Designing a nanobody against YedF

The surface this nanobody covers is a patch of strands, loops and neighboring helices on YedF, a bacterial sulfurtransferase-like selenium metabolism protein. Every structure and every change in binding described here is computed, and none is measured.

Target: MPMPDSETVLLIPRYGMGNAEPDLQLKVMSTYLKLLDENNLLPAIICFYTEGVKLTVEGSPVLDVLQSLEAKGVRIIVCVNCLTYYDLSDKFRVGIECGLTDIIEAQWHASKVLSL

Starting nanobody: EVQLVESGGGLVRAGGSLRLSCAASLRPSRRYSYNYGWFRQDPGKEREFVAAISFLGYETSYPDSVKGRFTISKDNARNAVYLQMNNLKPEDTAVYYCAVGRRRRMSADNVDYWGQGTQVTVSS

Numbering runs sequentially along each chain and follows no antibody scheme. The nanobody's CDR3 loop lies along the target strand holding I96, E97 and C98, with CDR1 beside it, while CDR2 reaches from target R75 to the helix carrying T101 and D102. Substitutions are always in the nanobody, and each design is compared with the working design, the best so far.

In CDR2, F55 rests against target R75, I77 and I96, and G57 grazes D102. What happens with F55Y and G57N together?

Prediction: The design binds more weakly in the model. The pose shifts, Y55 loses target I77 to nanobody L56, and hydrogen bonds from nanobody N35, S54 and Y58 disappear. Either the added hydroxyl or the loss of a flexible glycine could be displacing the loop.

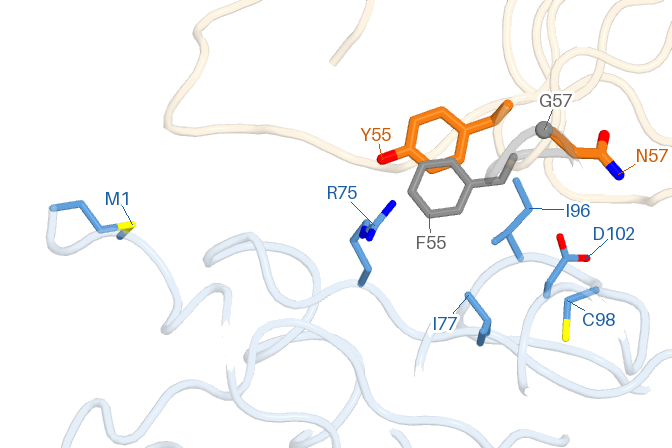
F55Y and G57N near target R75, I77, I96 and D102, with old side chains in gray, new ones in orange and target residues in blue. In every panel, a dashed line is a polar contact in that particular model; a bond that most other predictions lack is treated as absent in the text.

R31 in CDR1 brushes target E70 and G73, while R102 in CDR3 hydrogen-bonds to the backbones of G95 and E97. How do R31N and R102K fare?

Prediction: Modelled affinity is about unchanged, and the starting nanobody remains the working design. N31 has no lasting contact, and K102 loses the bond to target G95 but keeps the one to E97. That surviving bond joins two backbones, which may explain why another side chain is tolerated.

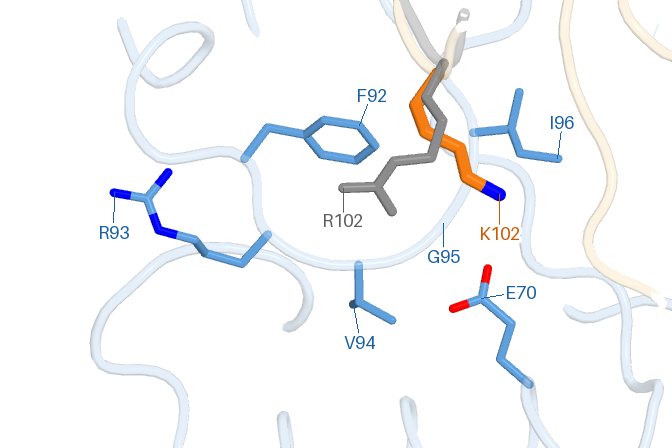
R102K beside target E70, F92, G95 and I96.

S29 in CDR1 has no regular partner, whereas R104 in CDR3 lies against target V80 and E97 and bonds to E97 through its own backbone. What follows from S29D with R104L?

Prediction: Predicted affinity is much higher, and this becomes the working design. L104 keeps the backbone bond and settles against target E97 and C98, while D29 stays out of contact. Leucine plausibly suits this site by covering it without burying a charge, though the two substitutions cannot be credited separately.

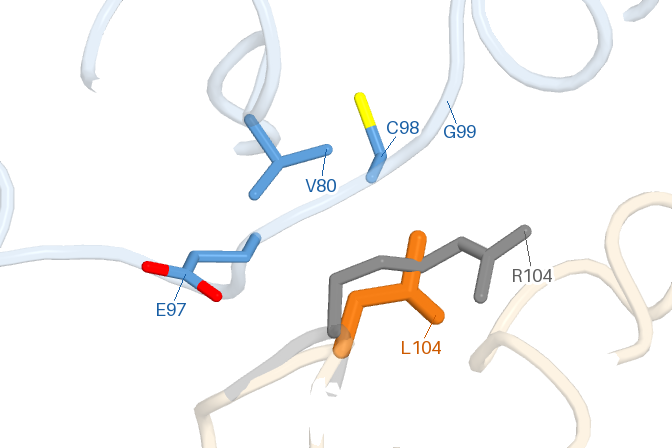
R104L with target V80, E97, C98 and G99.

In the working design, F55 leans on target R75, and Y58 spans T101, D102 and E105, with a backbone hydrogen bond to D102. What if both rings go, through F55G and Y58A?

Prediction: The modelled interaction gets stronger, and both substitutions are carried forward. The backbone of G55 now bonds to target R75, A58 retains T101 and D102 along with its backbone bond, and nanobody L56 reaches I77. Less bulk may let CDR2 sit more snugly, although either substitution could be responsible.

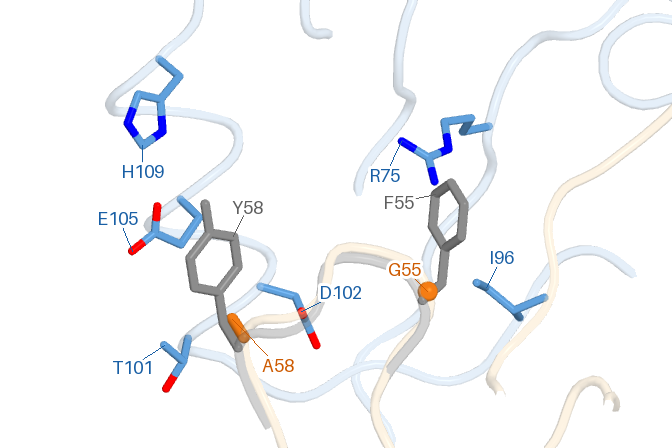
F55G and Y58A near target R75, I96, T101, D102 and E105.

S54 in CDR2 forms a hydrogen bond with target D102. What does the longer polar side chain of S54Q do?

Prediction: This design is far inferior by the score. The model cannot place it on the target with confidence, so there are no new contacts to trust. Probably a short hydroxyl fits the gap beside target D102, and glutamine does not.

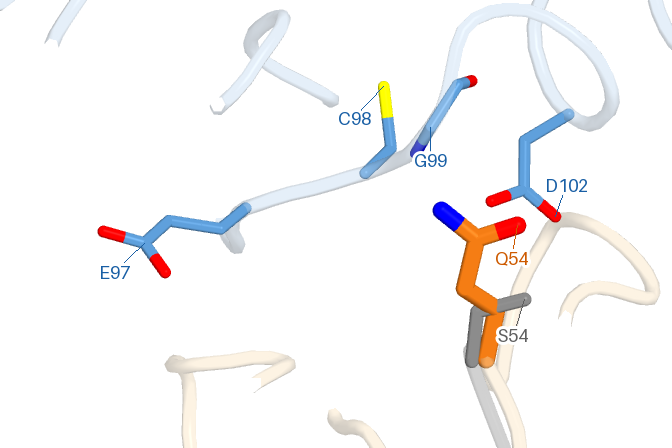
S54Q laid onto the earlier design's pose, near target E97, C98, G99 and D102.

L104 in CDR3 now touches target V80, E97 and C98 and has its backbone bond to E97. What comes of L104P?

Prediction: Binding is predicted to be much weaker, and no reliable pose emerges. Proline is nonpolar like leucine, but it lacks a backbone amide hydrogen and restricts the chain's shape. Either property could disrupt the pairing with the target strand.

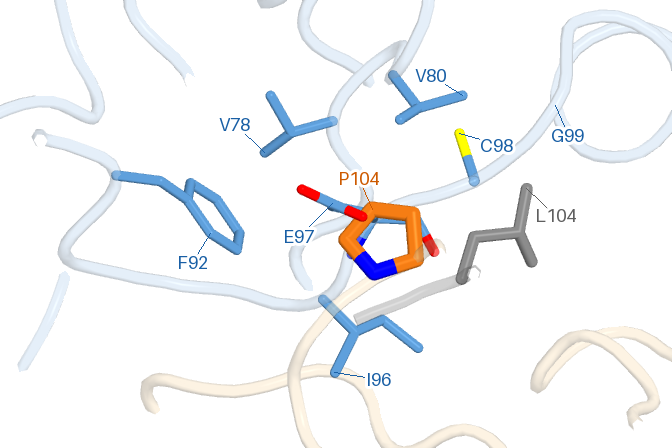
L104P laid onto the earlier design's pose, near target V80, E97 and C98.

G101 in CDR3 only skims target I96. R103 forms a salt bridge with E97, lies against F92 and bonds to the backbone of S89. Where do G101L and R103D lead?

Prediction: Computed affinity is far lower. The nanobody adopts a different pose, with L101 out of steady contact and D103 just reaching target T101. Putting a negative charge opposite target E97 is a likely cause, though the added bulk at nanobody position 101 may contribute.

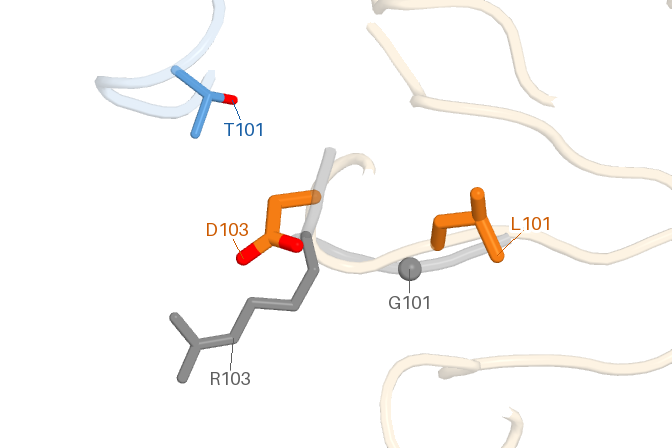
G101L and R103D with target T101, the old binder laid onto the new pose.

In CDR2, G57 grazes target D102. E59 touches G99 and hydrogen-bonds to T101, including its backbone, while sitting near the like charge of D102. What is the effect of G57K with E59L?

Prediction: The modelled interaction gets much weaker, and the nanobody's placement becomes uncertain. Leucine's side chain cannot accept hydrogen bonds from target T101, which may outweigh any relief from repulsion. Replacing the glycine could also distort the loop.

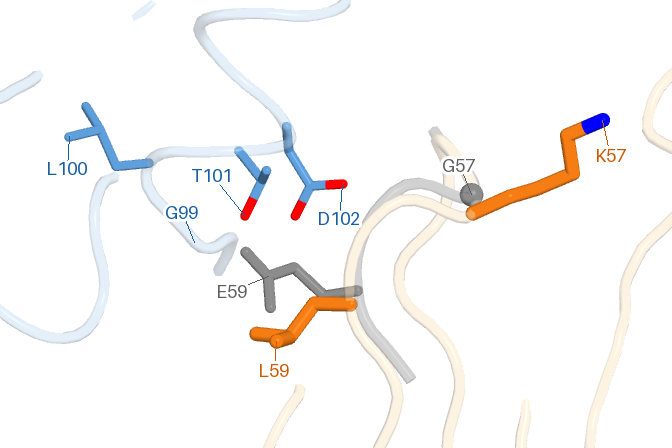
G57K and E59L near target G99, L100, T101 and D102.

A58 in CDR2 sits against target T101 and D102, its backbone bonded to D102. How does A58Q compare?

Prediction: The design is inferior by the score. Q58 adds a backbone bond to target T101 and reaches E105, so the contacts alone do not explain the loss. Since alanine also replaced tyrosine in a favored design, a small residue may suit this position.

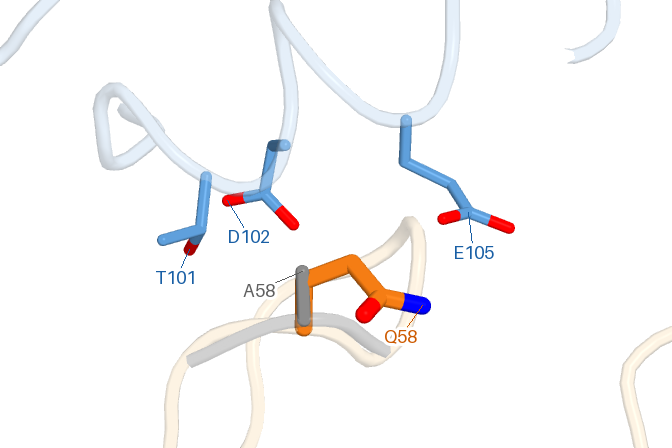
A58Q facing target T101, D102 and E105.

Nanobody E59 bonds to target T101 and touches G99, with the negative D102 close by. What happens when E59K reverses its charge?

Prediction: It is expected to bind far more weakly. K59 makes only glancing contact with target G99, T101 and D102, and nanobody L56 leaves I77, although A58 gains a backbone bond to T101. Accepting hydrogen bonds from T101 seems to matter more than complementing the charge of D102.

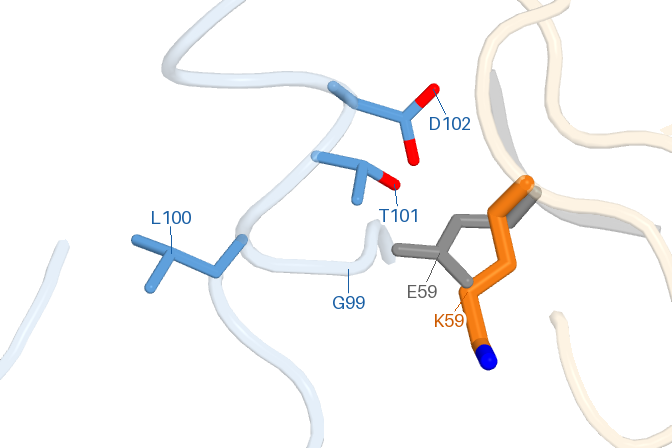
E59K near target G99, T101 and D102.

Two CDR1 tyrosines make light contact, Y32 with target E70 and Y34 with I96. What do Y32L and Y34D bring?

Prediction: Predicted affinity is lower. L32 brushes target R75, D34 presses against I96, and nanobody L56 trades I77 for I45. A carboxylate against a nonpolar side chain could be costly, but the pair leaves the cause open.

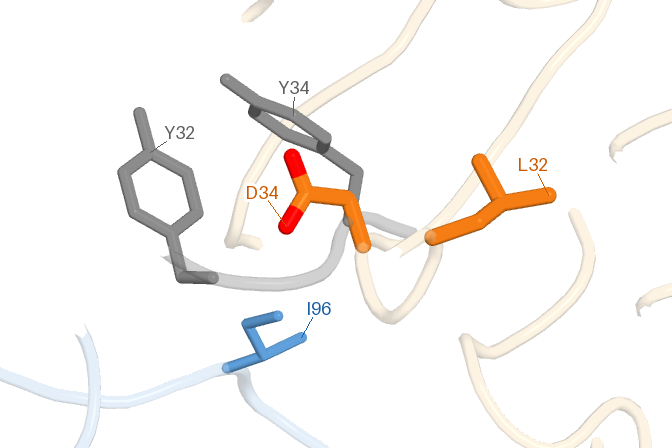
Y32L and Y34D near target I96, the old binder laid onto the new pose.

E59 in CDR2 has its bonds to target T101. In the working design, R102 in CDR3 forms a salt bridge with E70, touches I96 and bonds to the backbones of G95 and E97. What about E59D with R102F?

Prediction: By the score, this design is far inferior. D59 loses target T101 and G99 yet stays near the charge of D102, suggesting that aspartate is too short. F102 keeps I96 and the E97 bond but gives up E70 and G95, and it takes over the F92 contact from nanobody R103. Both substitutions may share the cost.

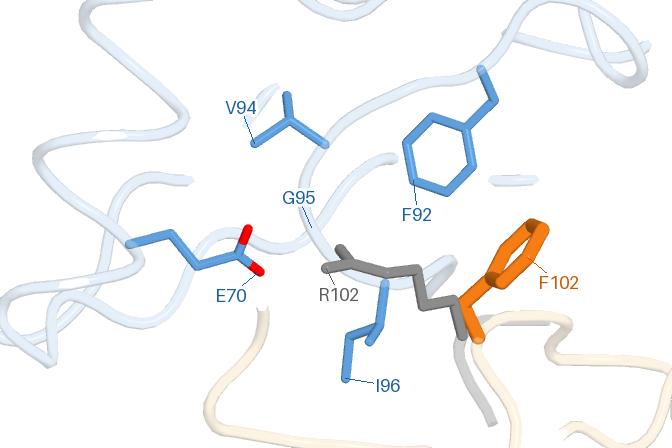
R102F among target E70, F92, G95 and I96.

Y32 in CDR1 just reaches target E70. What does Y32N do alone?

Prediction: The nanobody is predicted to bind more tightly, and Y32N joins the working design. N32 makes the same faint contact with target E70, so the contacts offer no explanation. A smaller polar residue may simply sit more comfortably at this edge of the interface.

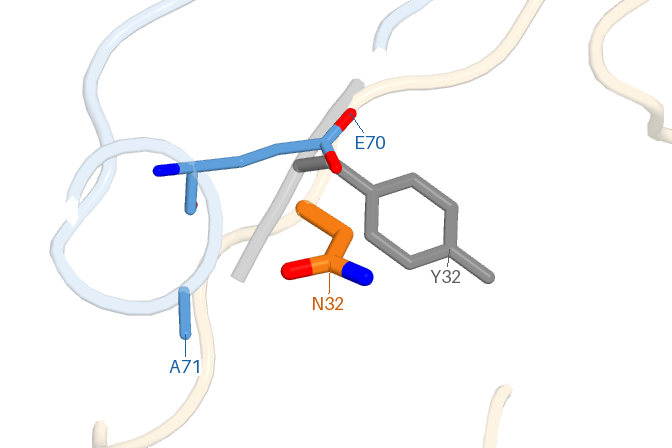
Y32N near target E70 and A71.

Y34 in CDR1 skims target I96, and G57 in CDR2 skims D102. How does the design respond to Y34R and G57R?

Prediction: Modelled affinity is much lower. Both arginines keep only those slight contacts, and R57 forms no salt bridge with target D102. The cause may lie in the shape of the loops, but the contacts do not show it.

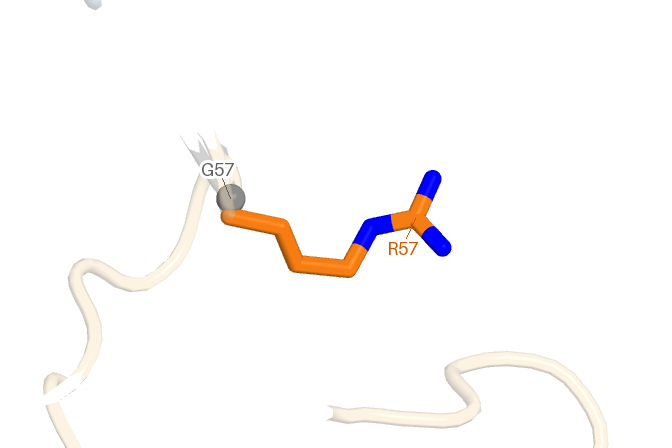
G57R, with no target residue close enough to be drawn.

Y34 in CDR1 lies at the fringe of target I96, while L56 in CDR2 nestles against I45, R75 and D102. What results from Y34A with L56R?

Prediction: The computed interaction gets far weaker. A34 still brushes target I96, but R56 loses I45 and brings its positive charge near R75. Nanobody N35 also loses its packing against I96, and A58 its backbone bond to D102. Repulsion and lost nonpolar contact are plausible causes, though Y34A may add to them.

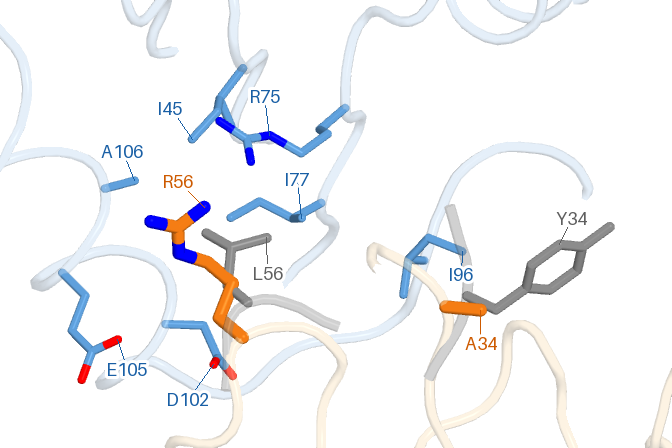
Y34A and L56R near target I45, R75, I96 and D102.

Given that nanobody Y34 has only slight contact with the nonpolar target I96, what does Y34I do by itself?

Prediction: It binds more weakly in the model. I34 touches target I96 just as lightly, leaving the loss unexplained by contacts. Every design replacing this tyrosine falls behind, so the ring may support the nanobody's own loop structure.

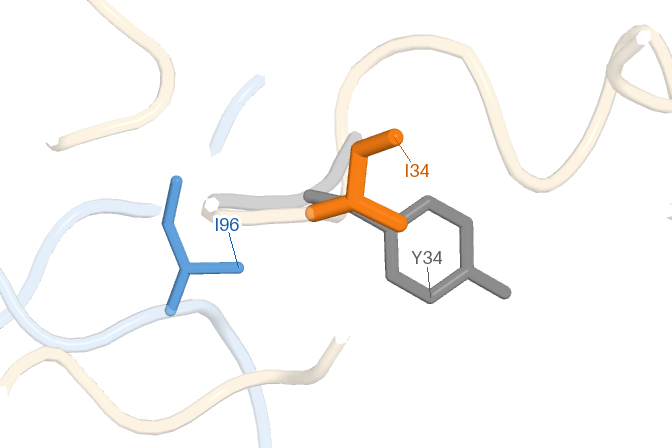
Y34I beside target I96.

S54 in CDR2 has its hydrogen bond to target D102. What is the outcome of S54E?

Prediction: Predicted affinity is far lower, and the model finds no dependable pose. Glutamate would bring a negative charge up to target D102. Because neutral glutamine also fares badly here, length is probably part of the problem.

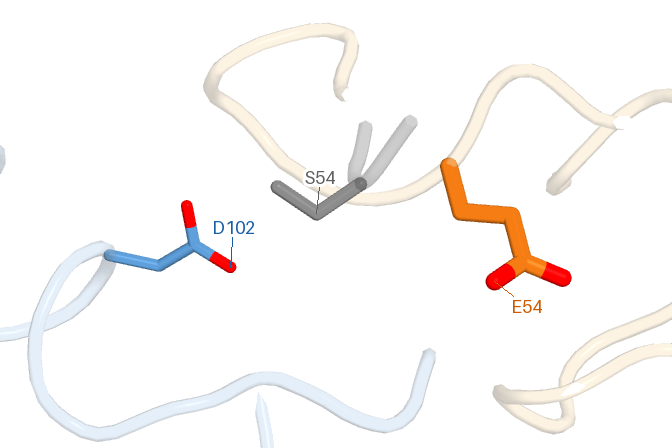
S54E with target D102.

R31 in CDR1 now bonds to the backbone of target K72, and L104 in CDR3 lies against E97 and C98, with a backbone bond to E97. How do R31Y and L104K turn out?

Prediction: The modelled interaction gets weaker. Y31 loses the bond to target K72 and only grazes E70, while K104 keeps leucine's contacts and adds G99. The loss fits a preference for an uncharged side chain at nanobody position 104, but the missing K72 bond could also account for it.

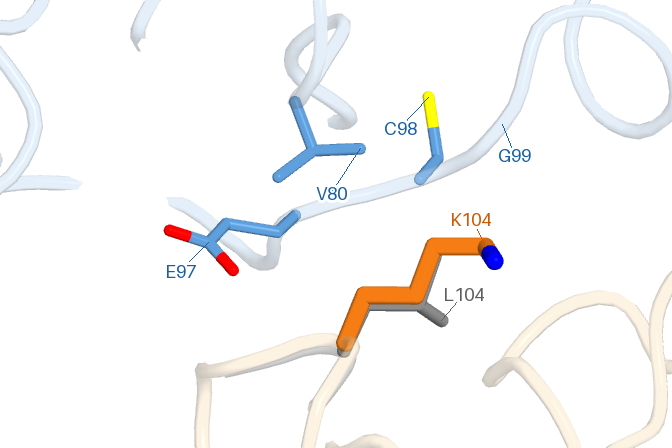
L104K with target V80, E97, C98 and G99.

The best design overall carries S29D, Y32N, F55G, Y58A and R104L. It is predicted to bind much more tightly than the starting nanobody, and its interface is modelled with confidence.

Final nanobody: EVQLVESGGGLVRAGGSLRLSCAASLRPDRRNSYNYGWFRQDPGKEREFVAAISGLGAETSYPDSVKGRFTISKDNARNAVYLQMNNLKPEDTAVYYCAVGRRLRMSADNVDYWGQGTQVTVSS

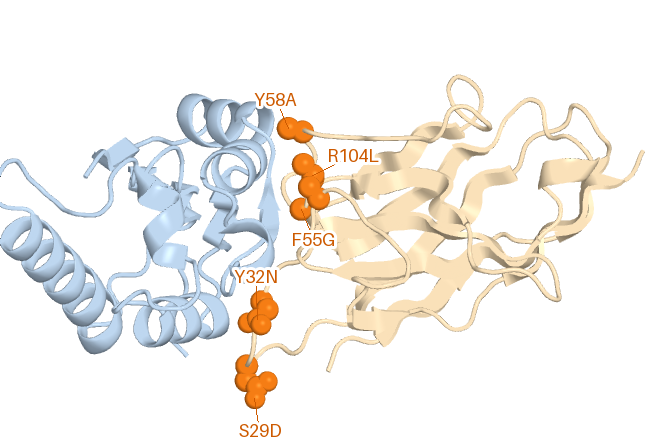
The whole final complex, with the target in pale blue, the nanobody in pale orange and side chains that differ from the start as orange spheres.

What does this target want from a binder? Along the target strand, the predictions favor backbone hydrogen bonds to E97 from nanobody positions 102 and 104, supported by N35. They favor arginine at 103 for the salt bridge to target E97, and a nonpolar leucine at 104 beside C98. Arginine at 102 reaches target E70 and G95, though lysine appears tolerable in an early design.

In CDR2, the predictions favor a short serine at 54 for target D102, leucine at 56 against I45 and R75, and a full-length glutamate at 59 to accept hydrogen bonds from T101. Small residues do well at nanobody positions 55 and 58, and glycine is best kept at 57, although it is only replaced in paired substitutions. In CDR1, they favor asparagine at 32 and tyrosine at 34.

The predictions argue against long side chains at nanobody position 54, proline at 104, and shortening or reversing the charge at 59. They also caution against a negative residue facing target E97 or a positive one facing target R75.